The binder covered a surface of strands and loops on a fibronectin type-III domain of human usherin, where exposed backbone and small polar residues lay among a few hydrophobic and charged side chains.

Target sequence: SILPPSITALSAVALHLSWSVPEKSNGVIKEYQIRQVGKGLIHTDTTDRRQHTVTGLQPYTNYSFTLTACTSAGCTSSEPFLGQTLQAAPE

The binder was a nanobody, which began as: EVKLVESGGGLVQPGGSLRLSCAASGFDIRLLYMGWYRQTPGKQRDLVADIENDGYIKYGDSVKGRFTISRDNTKNTVYLQMNSLKPEDTAVYYCAAVIVIGNQRLYWGQGTQVTVSS

Predicted starting complex, target first:
Amino acid sequence: SILPPSITALSAVALHLSWSVPEKSNGVIKEYQIRQVGKGLIHTDTTDRRQHTVTGLQPYTNYSFTLTACTSAGCTSSEPFLGQTLQAAPE
Amino acid sequence: EVKLVESGGGLVQPGGSLRLSCAASGFDIRLLYMGWYRQTPGKQRDLVADIENDGYIKYGDSVKGRFTISRDNTKNTVYLQMNSLKPEDTAVYYCAAVIVIGNQRLYWGQGTQVTVSS
Repeated sequence: SILPPSITALSAVALHLSWSVPEKSNGVIKEYQIRQVGKGLIHTDTTDRRQHTVTGLQPYTNYSFTLTACTSAGCTSSEPFLGQTLQAAPE
Repeated sequence: EVKLVESGGGLVQPGGSLRLSCAASGFDIRLLYMGWYRQTPGKQRDLVADIENDGYIKYGDSVKGRFTISRDNTKNTVYLQMNSLKPEDTAVYYCAAVIVIGNQRLYWGQGTQVTVSS
């Protein structure tokens, strides 16, 4: 498997995900995919930026994701990982 | 409280089959993800198979074509049918689930041993 991304809460409505190349890539990584558990595929990284900001989220809420890395020969995926958005003032 | 209970592990000869079950229980739970992982001593856990609430399934490369994940949403249970077992499949198999109880949380089961040996 591969390591899950680091997650940083940027705000009450945004999470920043960043990750490293796999320890053993076994080839040229052609893309990374981020799936949000409960929603589906939310981002494909084909430019080796290895980061993504998820927006439009709810305050003080846990979100779960998986990371998948692919070569031309196949893909491998991380365990699910969670992050929590910041709090916001009551409405 | 949420519990994940794995069952179905055991000792089997090469070429044999086993069916693992993982049942999630708790008050007012909603499952978003269930998956099977396996671990041998001294190594990281590896994905075996998982399924998301939209039906999207992933398999580890070494088990494709031999293992099948399925679920019964009425019982909050996921199954792993393991066919054509090899000694390399020997490991502790763990169930993982992402469950909503108010907020999302990740749960792991206690693990069940699968041993493939003559």

Every structure and outcome described here was predicted, and none came from a binding measurement. Residues are numbered sequentially along each chain, not by an antibody scheme.

At the start, the target's Val37, Pro80 and Leu82 offered nonpolar contact to the binder's Leu32 and Tyr33 in CDR1 and Val98 and Leu106 in CDR3. Also in CDR3, Asn103 and Gln104 hydrogen-bonded to the target strand running from Asn62 to Ser64. CDR2 gathered around target Arg35, forming salt bridges through Glu52 and Asp54, while the framework met target Ser1 and Glu79. Each trial was compared with the best design up to that point, called the baseline.

Trial 1, p.Leu32Ala + p.Asn103Ser, ranked better than the starting design. Shortening binder residue 32 removed its contact with target Val37. The binder's new Ser103 no longer lay against target Asn62, but kept the hydrogen bond to its backbone and the contact with Thr61. Nearby, binder Gln104 gained hydrogen bonds to the backbone of target Val37 and Asn62, although binder Asp46 lost its bond to target Ser1. Smaller side chains may have let CDR3 settle differently, but neither substitution could be credited alone. Both entered the baseline.

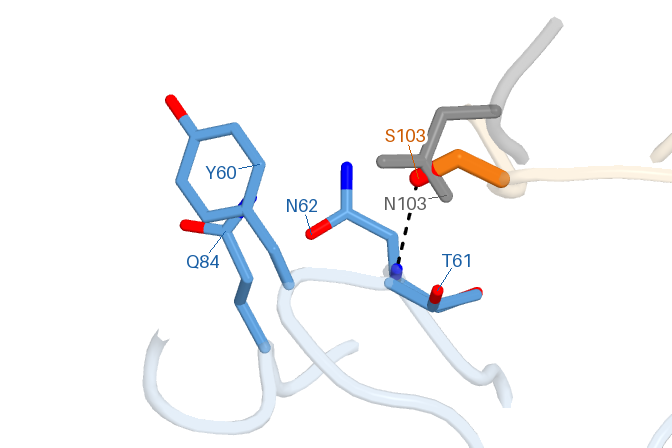
The p.Asn103Ser substitution beside target Thr61 and Asn62, with the old side chain in gray, the new one in orange and target residues in blue. Dashes in these pictures mark polar contacts in a single prediction; only those that persist from model to model count as bonds in the text.

With p.Val98Trp + p.Val100Ser in trial 2, the modelled interface deteriorated sharply. Both binder valines had touched target Val37, with Val98 also reaching Pro80 and Val100 reaching Gly38. The variant could not be placed reliably, so its contacts were unknown. An indole ring may have been too bulky for the space that valine filled, though the serine could also have contributed.

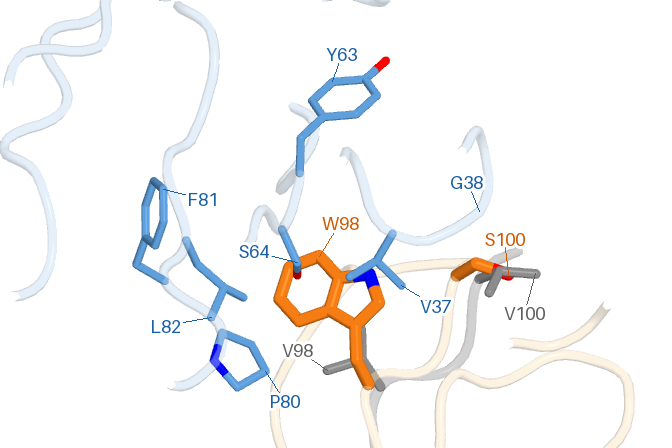
The p.Val98Trp + p.Val100Ser variant laid onto the baseline pose, near target Val37, Gly38 and Pro80.

Trial 3 made p.Tyr56Met + p.Val98Leu and scored far below the baseline. No dependable binding geometry emerged. The binder gave up the aromatic ring that had rested against target Arg35, along with the valine facing target Val37 and Pro80. Leucine is still hydrophobic, so any harm at position 98 probably came from its length and branching.

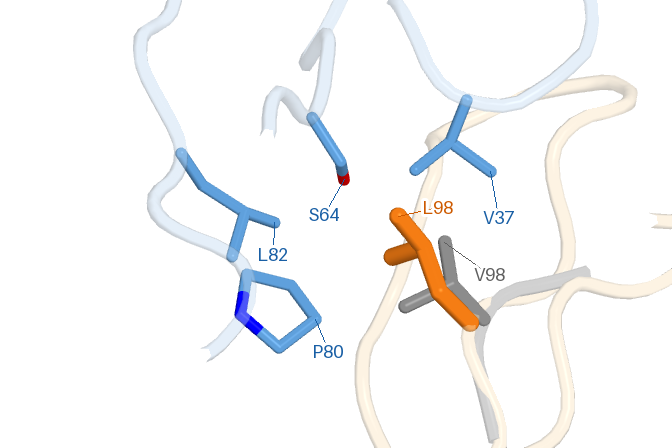
The p.Val98Leu substitution superimposed on the baseline pose, with target Val37, Ser64, Pro80 and Leu82.

In trial 4, p.Tyr56Phe + p.Lys58Asn + p.Val98Ile + p.Gln104Asn was predicted to bind much more weakly. Its position on the target was uncertain. In the baseline, binder Lys58 had touched target Ser77, and the amide of binder Gln104 had reached the backbone of target Val37 and Ser64. Asparagine carries the same amide on a shorter arm and may have fallen short, but the other three substitutions clouded that inference.

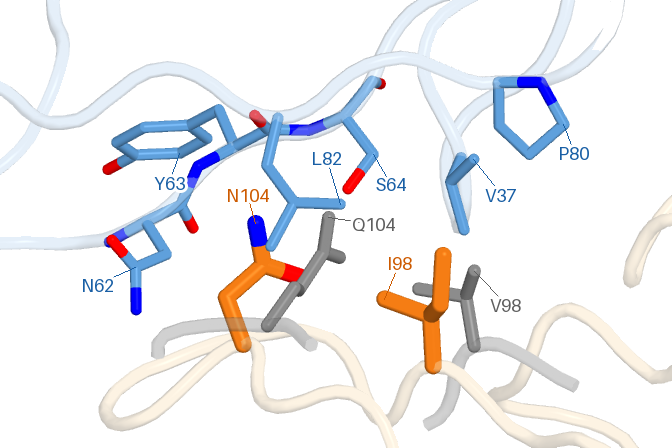
A close view of p.Val98Ile + p.Gln104Asn with target Val37, Asn62, Ser64 and Pro80.

The pair p.Tyr56Gln + p.Ser103Phe, in trial 5, ranked far worse. It removed both the binder's ring beside target Arg35 and its hydroxyl bonded to the backbone of target Asn62. A phenylalanine side chain cannot make that bond and might have crowded target Thr61, although there was no trustworthy model of the complex in which to check this.

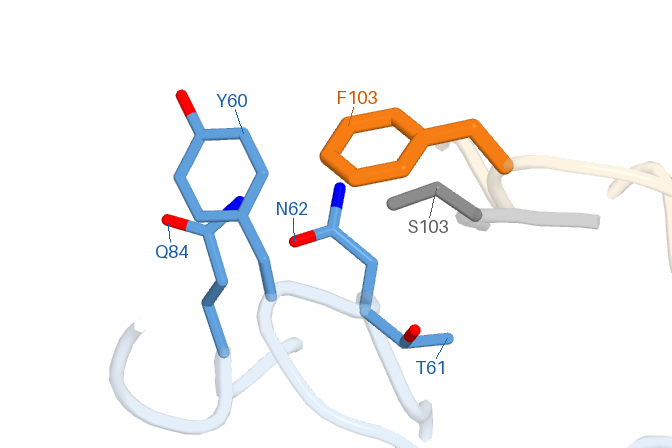
The site of p.Ser103Phe, with target Tyr60, Thr61, Asn62 and Gln84.

Trial 6 introduced p.Val100Trp + p.Gln104Ile, and the result was expected to be a much weaker binder. It found no well-defined place on the target. Isoleucine lacks the amide that had linked binder Gln104 to target Val37 and Ser64, while tryptophan added bulk where binder Val100 had met target Val37 and Gly38. Either could have unseated CDR3.

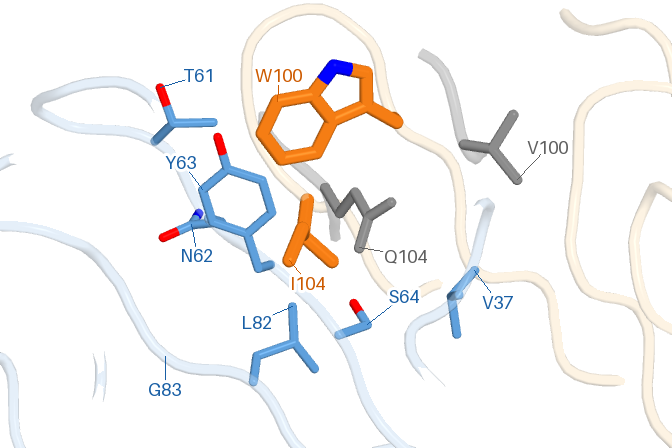
The p.Val100Trp + p.Gln104Ile variant overlaid on the baseline pose, beside target Val37, Asn62 and Ser64.

A single substitution, p.Arg105Gly, made up trial 7 and scored far below the baseline. Binder Arg105 had only grazed target Leu82, yet without it the complex could not be modelled with confidence. Direct contacts did not explain this. The arginine may have mattered for the shape of CDR3 or for the binder's charge.

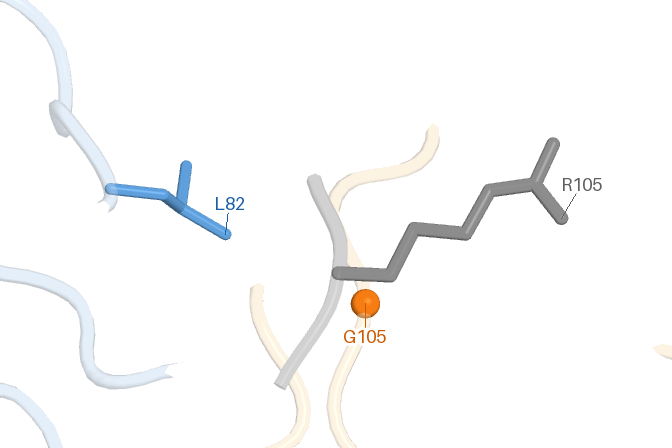
The p.Arg105Gly substitution placed on the baseline pose, next to target Leu82.

After p.Val98Ile + p.Leu106Tyr in trial 8, the modelled interface deteriorated severely. Both original binder residues had leaned on target Pro80, and the variant had no reliable bound arrangement. Larger side chains may have fitted poorly around the proline ring. As in the earlier changes to Val98, a second substitution prevented a clean attribution.

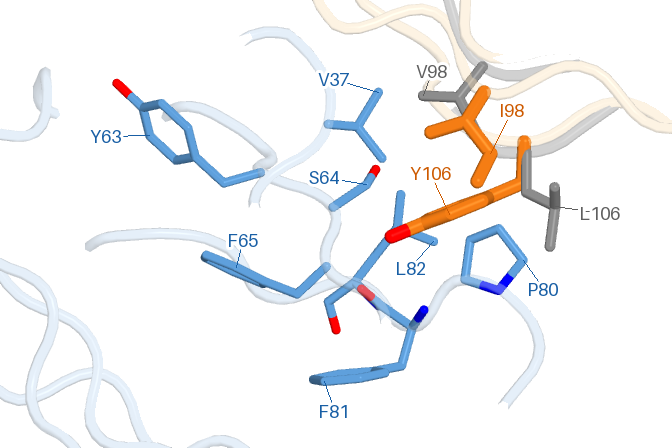
The p.Val98Ile + p.Leu106Tyr variant laid onto the baseline pose, facing target Val37, Pro80 and Leu82.

Trial 9, still built on the design from trial 1, combined p.Asp28Thr + p.Tyr56Phe + p.Lys58Arg + p.Val100Thr and was predicted to bind more tightly. Binder Arg58 lay against target Arg35 despite their like charges, as flat guanidinium groups sometimes can, while binder Phe56 only brushed it. Neither new threonine held a lasting contact, so position 100 let go of target Val37 and Gly38. In the framework, Leu47 gained contact with target Ser77, Arg45 gained packing against target Glu79, and Gln44 bonded to target Ser1 through its backbone instead of its side chain.

Binder Glu52 lost its salt bridge to target Arg35, and binder Tyr33 lost touch with target Pro80. The framework gains may have outweighed these losses, but no single substitution could be given the credit. All four were carried forward.

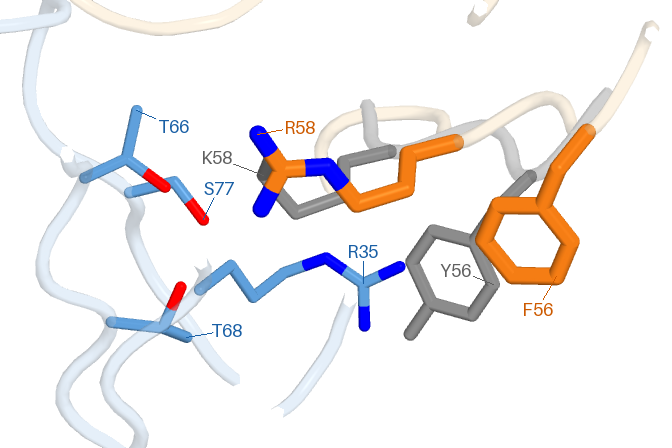
A close view of p.Tyr56Phe + p.Lys58Arg with target Arg35, Thr66, Thr68 and Ser77.

In trial 10, p.Leu31Asn scored above the baseline and was kept. This CDR1 position had no persistent contact with the target before or after, so the contacts offered no explanation. A polar residue may simply have suited the loop or its exposure to solvent.

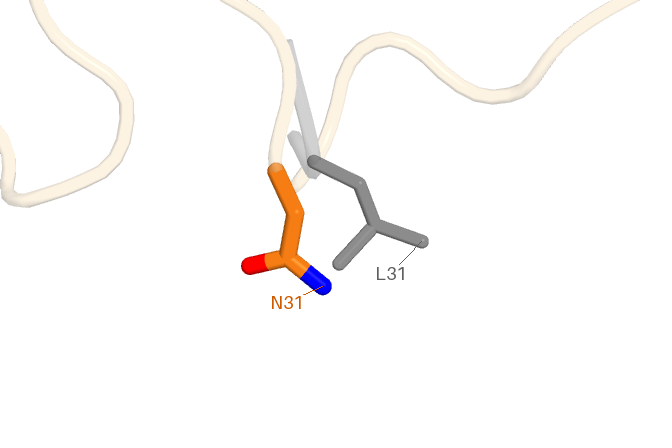
The p.Leu31Asn substitution, with no target residue near enough to be drawn.

Trial 11, p.Ile29Val + p.Arg105Ser, ranked worse and was set aside. Neither binder position engaged the target steadily in either design. Binder Arg58 gained a hydrogen bond to target Thr66, and binder Val98 gained contact with target Ser64. Those additions did not account for a decline, which suggested an effect within the binder.

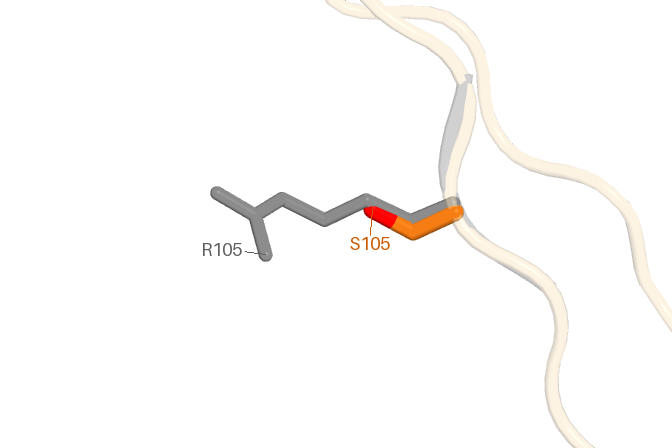
The site of p.Arg105Ser, with no target residue within drawing range.

For trial 12, p.Asn53Arg + p.Arg58Lys + p.Ser103Asn + p.Gln104Asp gave a design expected to be a far weaker binder. It still made contacts: binder Arg53 bonded to the backbone of target Gly38, Lys58 stayed against target Arg35, and Asn103 met target Thr61 and Asn62. Binder Asp104 held on to target Asn62 and Ser64 but lost glutamine's bond to the Val37 backbone, and the main-chain link between binder Leu47 and target Ser77 also went. A shorter, charged side chain that cannot donate a hydrogen bond may have been costly at position 104, though it was not tested alone.

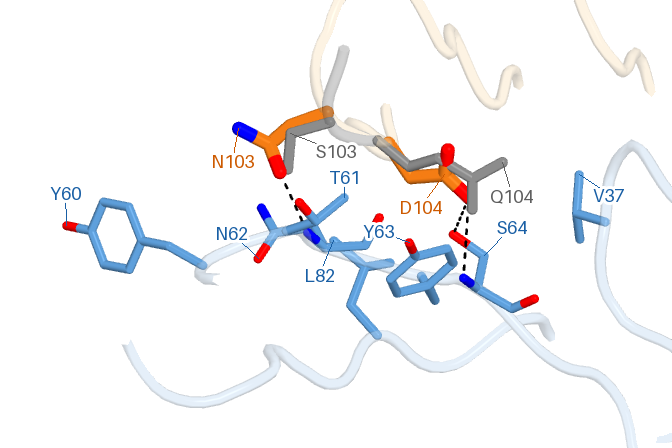
The p.Ser103Asn + p.Gln104Asp pair beside target Val37, Thr61, Asn62, Tyr63 and Ser64.

Trial 13 took p.Ile29Val by itself and ranked about level with the baseline, which was retained. Neither isoleucine nor valine at this binder position made a stable contact with the target. The result pointed to the serine at position 105 as the likelier cause of the decline in trial 11.

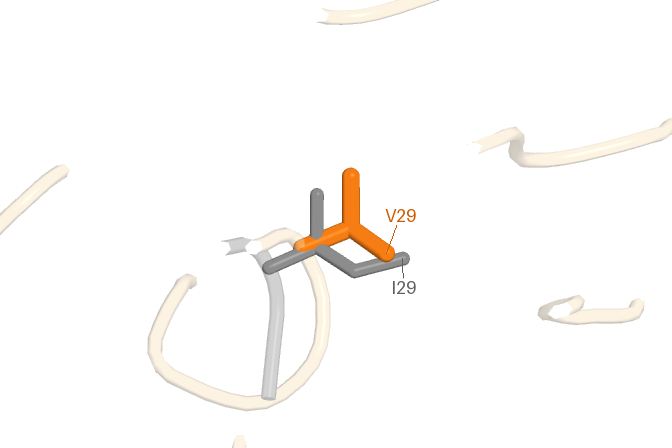
A close view of p.Ile29Val, too far from the target for any of its residues to appear.

With p.Asn53Ser + p.Ile101Arg in trial 14, predicted binding was essentially unchanged. Binder residue 53 lost a glancing contact with target Gly38, and residue 101 stayed clear of the interface, which may explain why it accepted such different chemistry. New contacts from binder Arg58 to target Thr66 and from binder Gln104 to target Tyr63 brought no evident net benefit. Neither substitution was adopted.

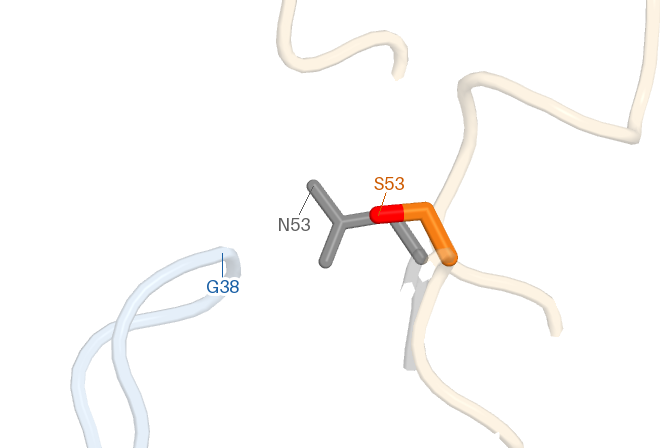
The p.Asn53Ser substitution next to target Gly38.

Trial 15 made p.Glu52Arg + p.Arg58Lys, and the modelled interface deteriorated greatly. Binder Glu52 had been hydrogen-bonded to the backbone of target Gly38, and binder Arg58 had rested on target Arg35. The variant yielded no credible placement. Reversing the charge at position 52 probably disrupted that bond and added repulsion in a region that already held positive charge on both partners.

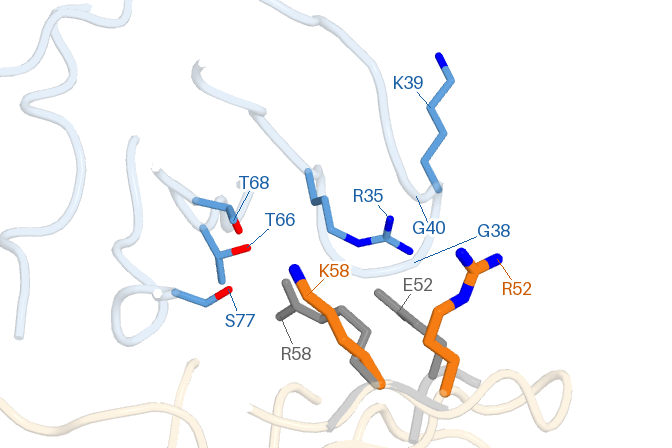
The p.Glu52Arg + p.Arg58Lys variant superimposed on the baseline pose, near target Arg35, Gly38 and Lys39.

On its own in trial 16, p.Arg105Ser scored far below the baseline. Neither side chain held a steady contact with the target, and the added bond from binder Arg58 to target Thr66 did not explain the drop. Together with trials 7 and 11, this suggested an indirect role for binder Arg105. Why the loss was milder alongside p.Ile29Val remained unclear.

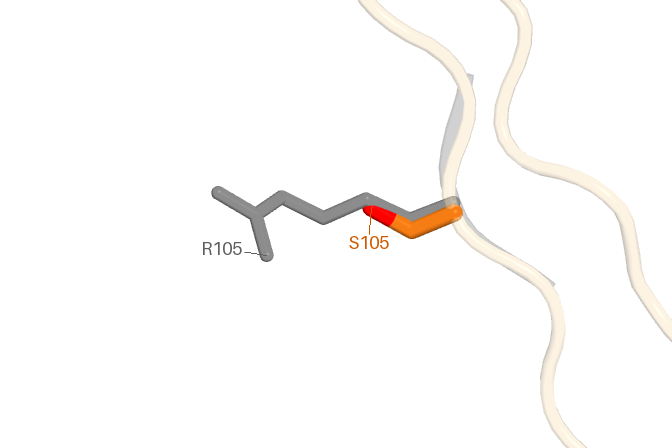
The p.Arg105Ser substitution, with no target residue close enough to show.

Trial 17, p.Glu52Asn + p.Asn53Leu + p.Arg58Asp + p.Ser103Tyr, was predicted to bind far more weakly. It altered the binder's contacts with target Gly38, Arg35 and Asn62 at once, and no convincing complex resulted. Aspartate at position 58 might have paired with target Arg35, but any such benefit did not rescue the set. Losing the binder's Glu52 carboxylate or putting a ring at position 103 were both plausible causes.

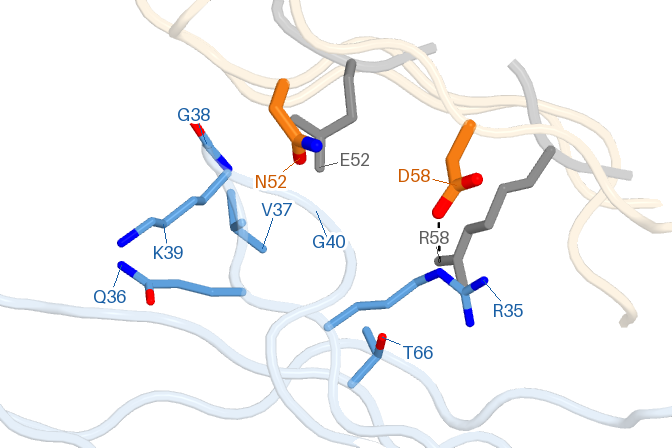
A close view of p.Glu52Asn + p.Arg58Asp with target Arg35, Val37, Gly38 and Thr66.

The best design overall was the one from trial 10, which ranked far better than the start. It carried p.Asp28Thr + p.Leu31Asn + p.Leu32Ala + p.Tyr56Phe + p.Lys58Arg + p.Val100Thr + p.Asn103Ser, and its interface was predicted with confidence.

Final sequence: EVKLVESGGGLVQPGGSLRLSCAASGFTIRNAYMGWYRQTPGKQRDLVADIENDGFIRYGDSVKGRFTISRDNTKNTVYLQMNSLKPEDTAVYYCAAVITIGSQRLYWGQGTQVTVSS

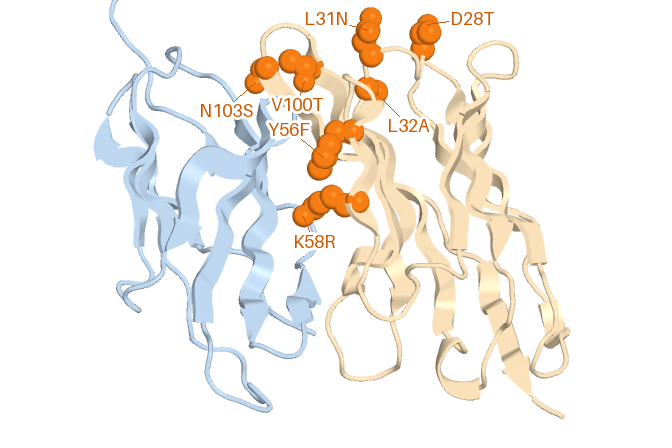
The whole final complex, with the target in pale blue, the binder in pale orange and the side chains that differ from the start as orange spheres.

The predictions favored a binder that hydrogen-bonded to this target's exposed backbone and covered its hydrophobic patch without extra bulk. In CDR3, that meant a small polar residue such as serine at 103 for target Thr61 and Asn62, and glutamine at 104 for target Val37, Asn62 and Ser64. Aliphatic Val98 and Leu106, helped by Tyr33 in CDR1, covered target Val37, Pro80 and Leu82. In CDR2, the preferred combination put glutamate at 52 by target Gly38 and arginine at 58 against target Arg35. The framework, never varied, supplied much of the rest: aromatic Tyr37 and Trp108 on target Glu79 and Pro80, Gln44 at the start of the target chain, and Leu47 and Asp61 bonded to the backbone of target Ser77 and Cys75, respectively.

Away from direct contact, the predictions favored asparagine at binder position 31 and arginine at 105, both supported by single substitutions, and tolerated the changes tried at 29 and 101. They disfavored glycine or serine at 105. They also went against designs with a larger residue at 98 or 106, tryptophan at 100, an aromatic ring at 103, or a replacement for Glu52 or Gln104, although each of those warnings rested on substitutions made in combination.